Scientist: A loop glutamate stands out on aminopeptidase N from Mycobacteriales, where this nanobody's CDR3 and framework converge.

The target sequence is: MQRDPTAAGKRHAAQARAARPQFVVKDEAFTTVVEDDTLANATGRAMIAGIAAPGQGELLKPFARRYFQAIPGVWARRSGEVAQSVVIGLYPHWDISEQGITAAEEFLSDPEVPPALRRLVLEGQAAVQRSLRARNFDADG

The starting nanobody is: QVQLVESGGGLVQVGGSLRLSCVVSGSGFSLSNVGWYRQAPGKRREMVADINLFGSTNYAGSVKGRFTISRDNAKKTSYLQMNNVKPEDTGVYYCRLTYFKEYWGQGTQVTVSS

The two are predicted to dock like this:
Amino acid sequence: MQRDPTAAGKRHAAQARAARPQFVVKDEAFTTVVEDDTLANATGRAMIAGIAAPGQGELLKPFARRYFQAIPGVWARRSGEVAQSVVIGLYPHWDISEQGITAAEEFLSDPEVPPALRRLVLEGQAAVQRSLRARNFDADG
Amino acid sequence: QVQLVESGGGLVQVGGSLRLSCVVSGSGFSLSNVGWYRQAPGKRREMVADINLFGSTNYAGSVKGRFTISRDNAKKTSYLQMNNVKPEDTGVYYCRLTYFKEYWGQGTQVTVSS
């Protein structure tokens, strides 16, 4: 079996580039992932991993709303595998806030949301709710 | 349910203008891409213009400079302004909405007379 070693190098470069902690880098990578229907699946997953690099929550705050704006189109246009990778990988886990939980609730209130997508978004919301409860533990409510 | 209704079609003279409307009912207009397509008798349906949820537009080469697509999210409506119409613009014009899937209207007839 012949492998293309430059393909792995290109994926690593795509991830490293998207991991750079600069808004313009995140903006370009996010836009490419959600809008470029010709993007190869492996490259897209690498870019998603870079965007979601740990420790960049402040930088990523504006992308939480953009996620919910973008995923209907991703779901409609991309293959099921790619769409699921985007929905799971870009879920705004960094947005640990009541606003983030409400944004997911507003999205899920739409009866047009397909069942499989609904489940994935609910899983992401639940993770954020658990993180928010942990943060509020010290409030002695 | 999401439904689309086109209107504004009719008879127009060569060189004239016409504005088509696509009114969307149901959810999701502001999160959707909108496209206008047309089909002449005996031909395939072809893209005319589209506008994404962010307002970015694309046009078929045959209509660029003459047609303008727009959207009004408050009214859940897309418009296709057709200026300087030509006989080859004759056909049924369809609105397409892409949300979680594709939705199509029933079409509105445009006939360009000399």

How do they meet?

Colleague: The structures here are predicted, and every binding outcome is computed from them rather than measured. Numbering each chain sequentially, that glutamate is Glu112. The binder's Val2, Tyr99 and Phe100 rest against it, and Tyr103 hydrogen-bonds to it. The binder's Ser27 and Tyr99 hydrogen-bond to target Asp110, while Leu31 and Leu53 meet Gln69 on a target helix.

Scientist: Take binder leucine 53 to valine, in CDR2, where the leucine leans on Gln69. How does that variant bind compared with the start?

Colleague: It is predicted to bind more tightly and becomes the running best. Val53 still meets Gln69. Binder Leu31 gains target Phe107, Phe54 reaches target Arg66, and Asn52 hydrogen-bonds to target Glu35, though Val2 leaves Glu112. The shorter side chain may let its neighbours settle closer.

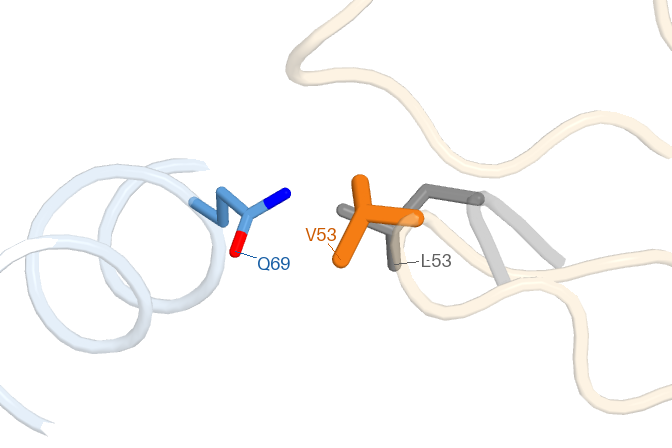
Leucine 53 to valine beside target Gln69, with the old side chain gray, the new one orange and target residues blue. Only one of the repeated predictions is pictured each time, with dashes for its possible hydrogen bonds; the text goes by what most predictions agree on, which may be fewer bonds.

Scientist: Binder Ser27, in CDR1, hydrogen-bonds to target Asp110. What is the outcome of serine 27 to aspartate?

Colleague: Greatly impaired binding, in the prediction. Asp27 only grazes Asp110, without the hydrogen bond. A carboxylate is probably repelled by this acidic loop.

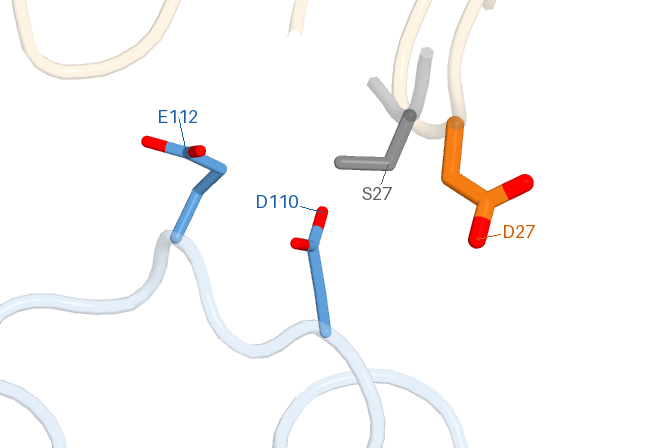
Serine 27 to aspartate, with target Asp110 and Glu112.

Scientist: Next door, binder Gly28 just brushes Asp110. Would glycine 28 to asparagine tighten or loosen the grip?

Colleague: Likely neither, by the predictions, so it is not kept. Asn28 stays at the fringe of Asp110, and Ser27 loses its hydrogen bond. That bond seems dispensable, which supports charge as the trouble with Asp27.

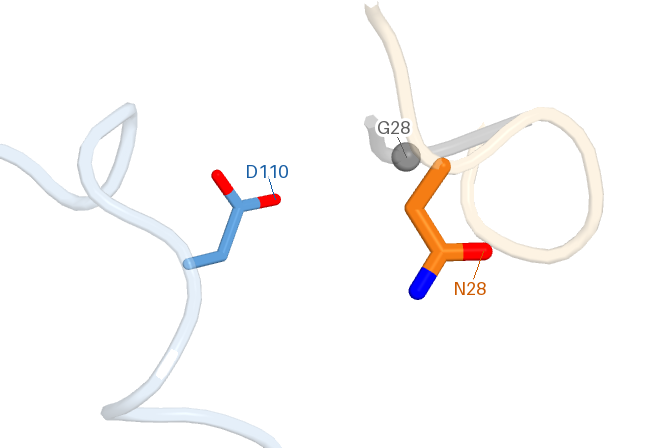
Glycine 28 to asparagine, with target Asp110.

Scientist: Consider serine 27 to valine with phenylalanine 100 to methionine. The serine bonds to Asp110, and the CDR3 phenylalanine nestles among target Pro72, Phe107, Glu112, Val113, Pro114 and Leu117. How does this compare with the running best?

Colleague: It is predicted to bind far more weakly. No reliable arrangement of the complex emerges, so there are no new contacts to read. Flexible methionine may replace a flat ring poorly in this largely hydrophobic pocket, but either change could be responsible.

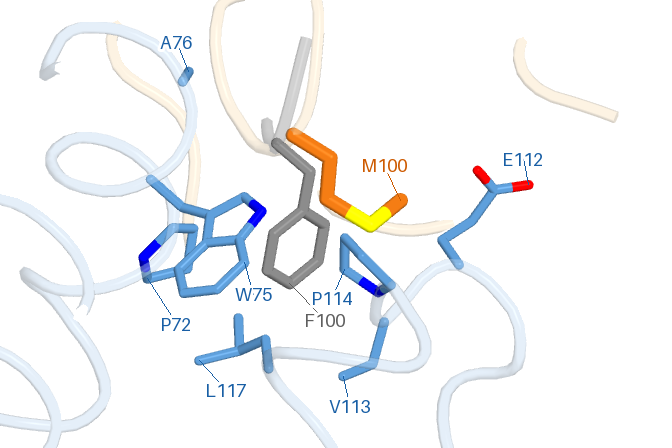
Phenylalanine 100 to methionine, laid onto the earlier design's pose, with target Pro72, Trp75, Val113, Pro114 and Leu117.

Scientist: Characterise valine 53 to isoleucine with phenylalanine 100 to isoleucine. The valine touches target Gln69, and the ring fills that same pocket.

Colleague: Predicted binding is severely impaired, and again the binder cannot be placed with confidence. Both variants lacking Phe100 fare badly, suggesting that the ring matters, although neither changes it alone.

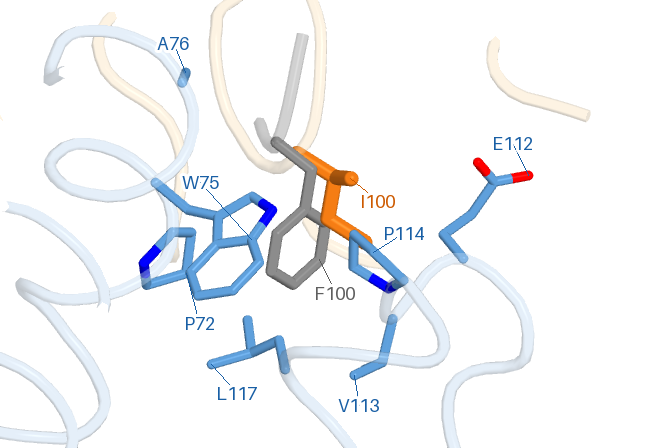
Phenylalanine 100 to isoleucine, laid onto the earlier design's pose, with target Pro72, Trp75, Val113, Pro114 and Leu117.

Scientist: Now pair serine 27 to aspartate with threonine 98 to isoleucine. Ser27 bonds to Asp110, and Thr98, in CDR3, skims target Ala76. Tighter or looser?

Colleague: Looser, as modelled. Asp27 has no stable partner, Ile98 lightly touches target Gly73, Ala76 and Arg77, and binder Leu31 loses Phe107. The setback is smaller than with Asp27 alone, so the isoleucine may compensate in part.

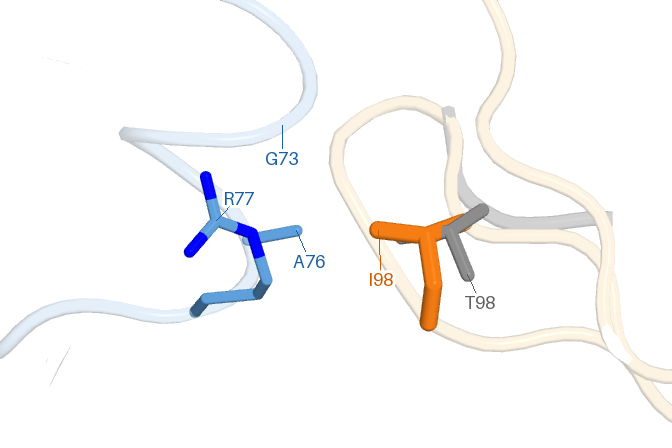
Threonine 98 to isoleucine, with target Gly73, Ala76 and Arg77.

Scientist: In CDR1, Gly28 brushes target Asp110, and Leu31 lies against target Gln69 and Phe107. How does a variant with glycine 28 to asparagine and leucine 31 to arginine bind?

Colleague: More tightly than the running best, the predictions say, and both changes carry forward. Arg31 keeps the leucine's partners and adds target Phe68, while Asn28 remains peripheral. Ser27 loses its bond to Asp110, and binder Phe54 leaves target Ala70. Since Asn28 alone is neutral, the arginine probably brings the gain, its long chain reaching further and its charge suiting an acidic neighbourhood.

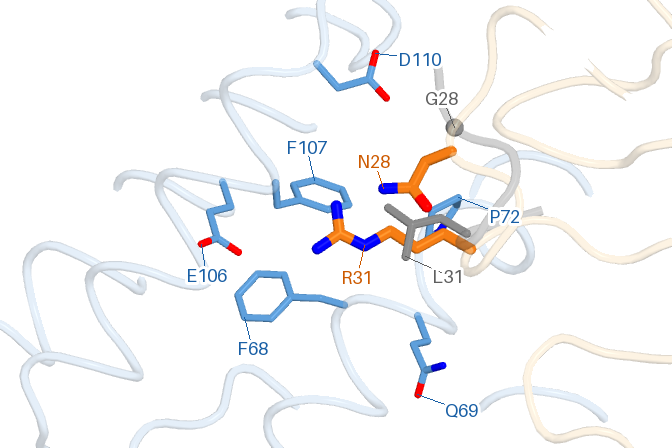
Leucine 31 to arginine and glycine 28 to asparagine, with target Phe68, Gln69, Glu106, Phe107 and Asp110.

Scientist: What comes of asparagine 28 to arginine with asparagine 52 to histidine? Asn28 hardly reaches Asp110, while Asn52, in CDR2, rests on target Glu35 and hydrogen-bonds to it.

Colleague: Impaired binding is predicted. Arg28 forms salt bridges with Asp110 and Glu112, but His52 touches Glu35 without the hydrogen bond. Binder Phe54 gains Ala70, and Arg31 loses Phe68. Phe100 gains target Trp75 but gives up Phe107 and a backbone-to-backbone hydrogen bond with target Pro72. The new salt bridges apparently cannot repay those disturbances, whichever change causes them.

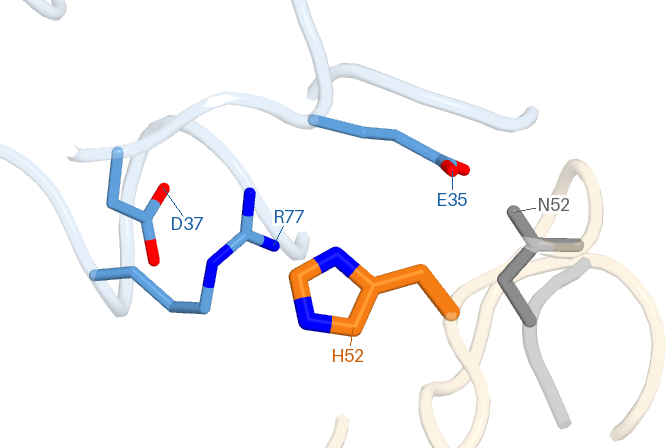
Asparagine 52 to histidine, with target Glu35, Asp37 and Arg77.

Scientist: Binder Arg31 lies along Phe68, Gln69 and Phe107, and Lys101, in CDR3, grazes target Ala76. Would arginine 31 to leucine with lysine 101 to arginine tighten or loosen the hold?

Colleague: It is expected to loosen it. Leu31 retains only Gln69, and Arg101 grazes Ala76 as the lysine does. Losing contact with the target's rings is the likelier cause, though the changes come together.

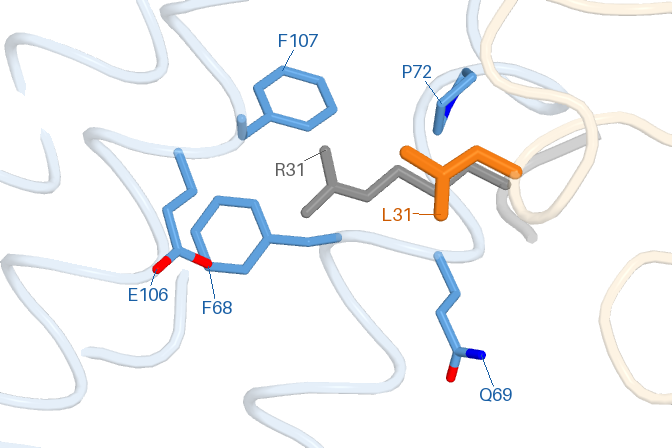
Arginine 31 to leucine, with target Phe68, Gln69, Glu106 and Phe107.

Scientist: Take asparagine 52 to valine with tyrosine 99 to glycine. Asn52 bonds to Glu35, and Tyr99, in CDR3, covers target Pro72, Asp110 and Glu112, hydrogen-bonding to Asp110. How does this variant compare?

Colleague: Its computed binding is far weaker than the running best's. Val52 touches Glu35 without bonding, and Gly99 only skims Pro72 and Ala76. Binder Phe54 picks up target Val34 and Ala70, but Phe100 loses its backbone bond. Glycine removes a broad ring and may slacken CDR3, although Val52 could share the blame.

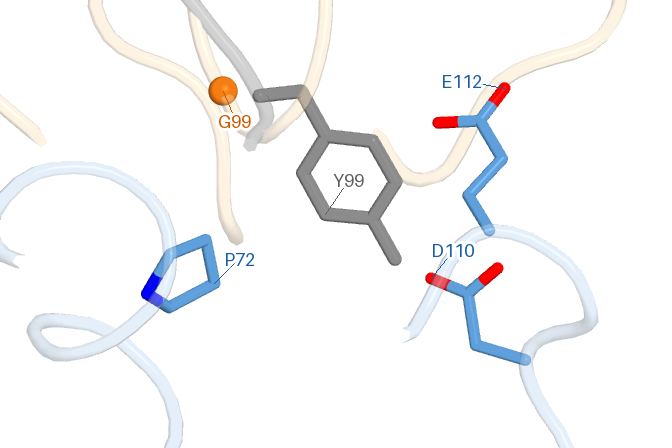
Tyrosine 99 to glycine, with target Pro72, Asp110 and Glu112.

Scientist: Binder Val53 sits against target Gln69. Characterise valine 53 to serine.

Colleague: Greatly impaired binding, as modelled. Ser53 still touches Gln69 and hydrogen-bonds to its backbone. Binder Ser27 bonds to Glu112, Ser30 makes a backbone hydrogen bond to Gln69, and Phe54 meets Ala70. Yet Arg31 loses Phe107, and Phe100 loses its backbone bond to Pro72. The extra polar contacts may draw the binder into a poorer seat.

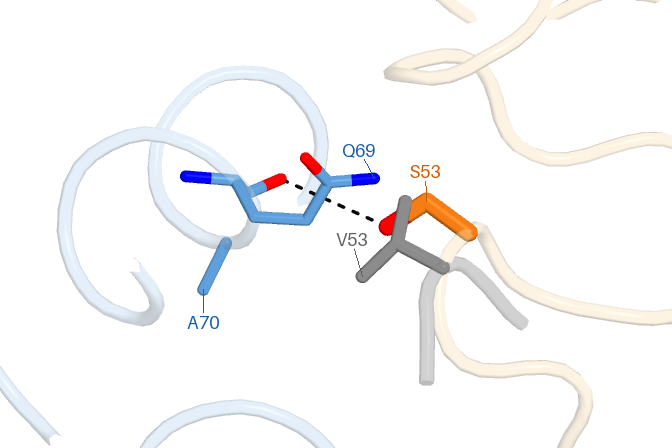
Valine 53 to serine, with target Gln69 and Ala70.

Scientist: Ser30, in CDR1, has only a glancing contact with target Gln69. Does serine 30 to threonine tighten or loosen things?

Colleague: Probably neither, according to the prediction, and the serine stays. Thr30 is just as marginal, so its extra methyl group seems to find little to touch.

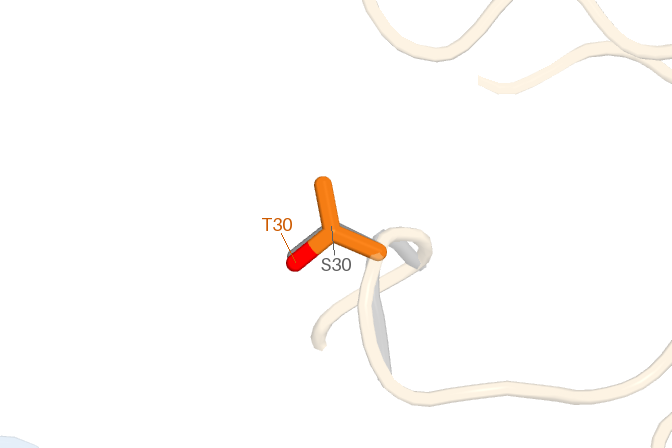
Serine 30 to threonine, with no target residue close enough to be drawn.

Scientist: Return to binder Arg31, against Phe68, Gln69 and Phe107. How does the arginine 31 to tyrosine variant bind?

Colleague: More weakly than the running best, by prediction. Tyr31 keeps those partners and adds target Pro72. The added contact may not make up for losing a flexible, positive side chain near target Glu106.

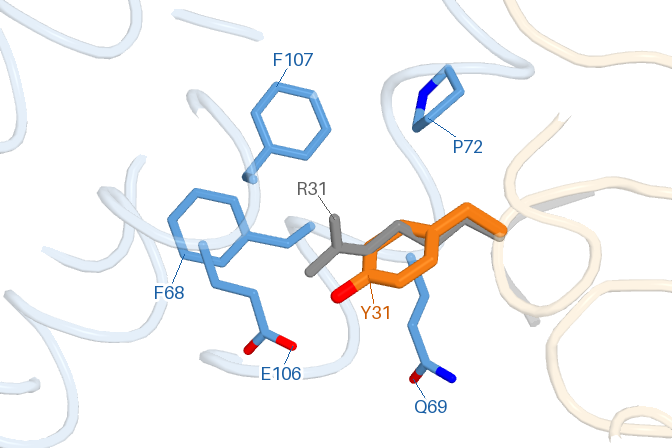
Arginine 31 to tyrosine, with target Phe68, Gln69, Pro72, Glu106 and Phe107.

Scientist: From those same arginine contacts, what is the outcome of arginine 31 to phenylalanine?

Colleague: Heavily impaired predicted binding. Phe31 touches the same residues as the tyrosine, but Phe100 also loses its backbone bond to Pro72. A rigid, uncharged ring may crowd the surface that CDR3 uses.

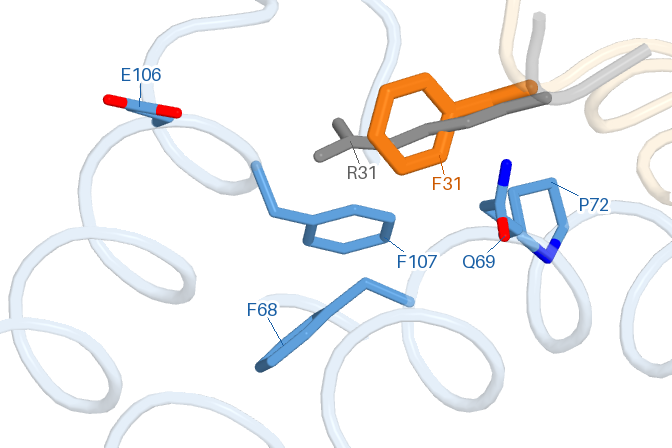
Arginine 31 to phenylalanine, with target Phe68, Gln69, Pro72, Glu106 and Phe107.

Scientist: In CDR3, Thr98 brushes target Gly73, Ala76 and Arg77, and Lys101 brushes Ala76. Would threonine 98 to isoleucine with lysine 101 to arginine tighten or loosen the grip?

Colleague: Tighten it, in the prediction, and both changes join the running best. The new side chains keep the same light contacts, which do not explain the gain. Ile98 also seems helpful alongside Asp27, but here the credit cannot be divided.

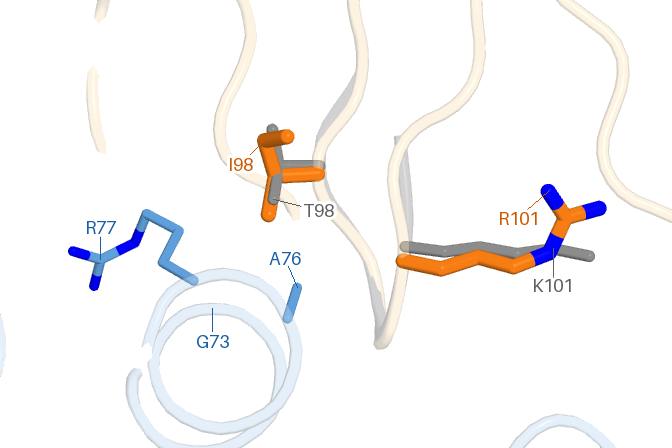
Threonine 98 to isoleucine and lysine 101 to arginine, with target Gly73, Ala76 and Arg77.

Scientist: Ser32, in CDR1, has no lasting contact with the target. How does serine 32 to valine compare with the running best?

Colleague: It is predicted to bind more tightly and is kept. Val32 has no regular partner either, but binder Arg31 now hydrogen-bonds to the backbone of Phe68, and Val2 returns to Glu112. The branched side chain may act indirectly by shaping CDR1.

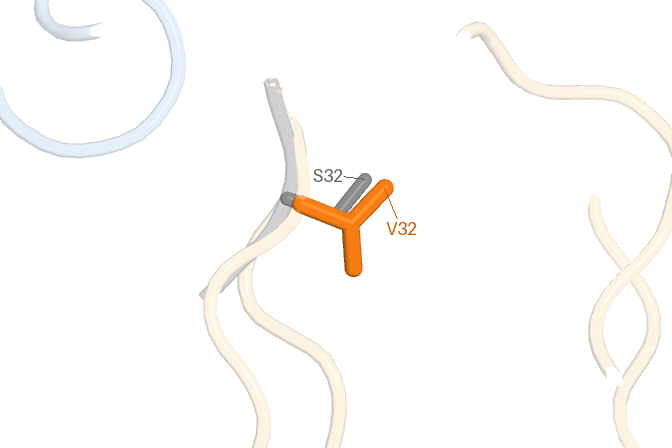
Serine 32 to valine, with no target residue close enough to be drawn.

Scientist: Which design is best overall?

Colleague: That one, with a confidently modelled interface and far better predicted binding than the start. It carries Asn28, Arg31, Val32, Val53, Ile98 and Arg101.

Its sequence is: QVQLVESGGGLVQVGGSLRLSCVVSGSNFSRVNVGWYRQAPGKRREMVADINVFGSTNYAGSVKGRFTISRDNAKKTSYLQMNNVKPEDTGVYYCRLIYFREYWGQGTQVTVSS

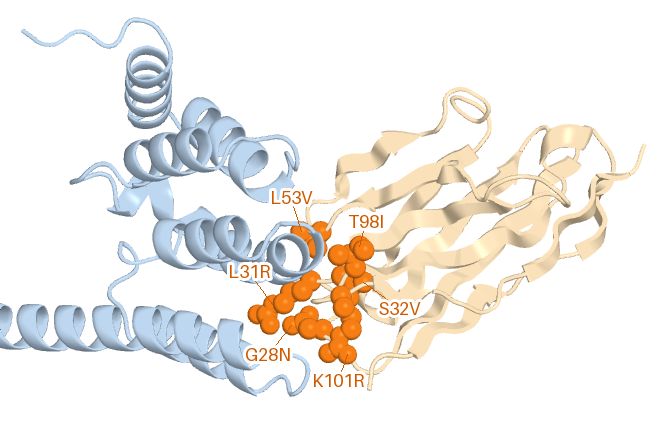
The whole final complex, with the target pale blue, the binder pale orange and side chains that differ from the start as orange spheres.

Scientist: So what does this target want from a binder?

Colleague: The predictions favor an aromatic CDR3 flanked by positive charge. Binder Phe100 fills the pocket between the target's helix and loop while holding the backbone of Pro72, and Tyr99 and Tyr103 hydrogen-bond to target Asp110 and Glu112, respectively. In the final model, binder Arg101 forms a salt bridge with Glu112, and Arg31 forms one with target Glu106 while lying along Phe68, Gln69 and Phe107. The predictions also favor a compact, nonpolar valine at binder position 53 against Gln69, with valine at 32 and possibly isoleucine at 98 in support.

They disfavor aspartate at binder position 27, aromatic rings at 31 and serine at 53. Replacing Asn52, Tyr99 or Phe100 looks risky too, though that evidence comes from paired changes. Extra hydrogen bonds and salt bridges appear to be a poor trade when they unsettle Arg31 or cost Phe100 its backbone bond to the target.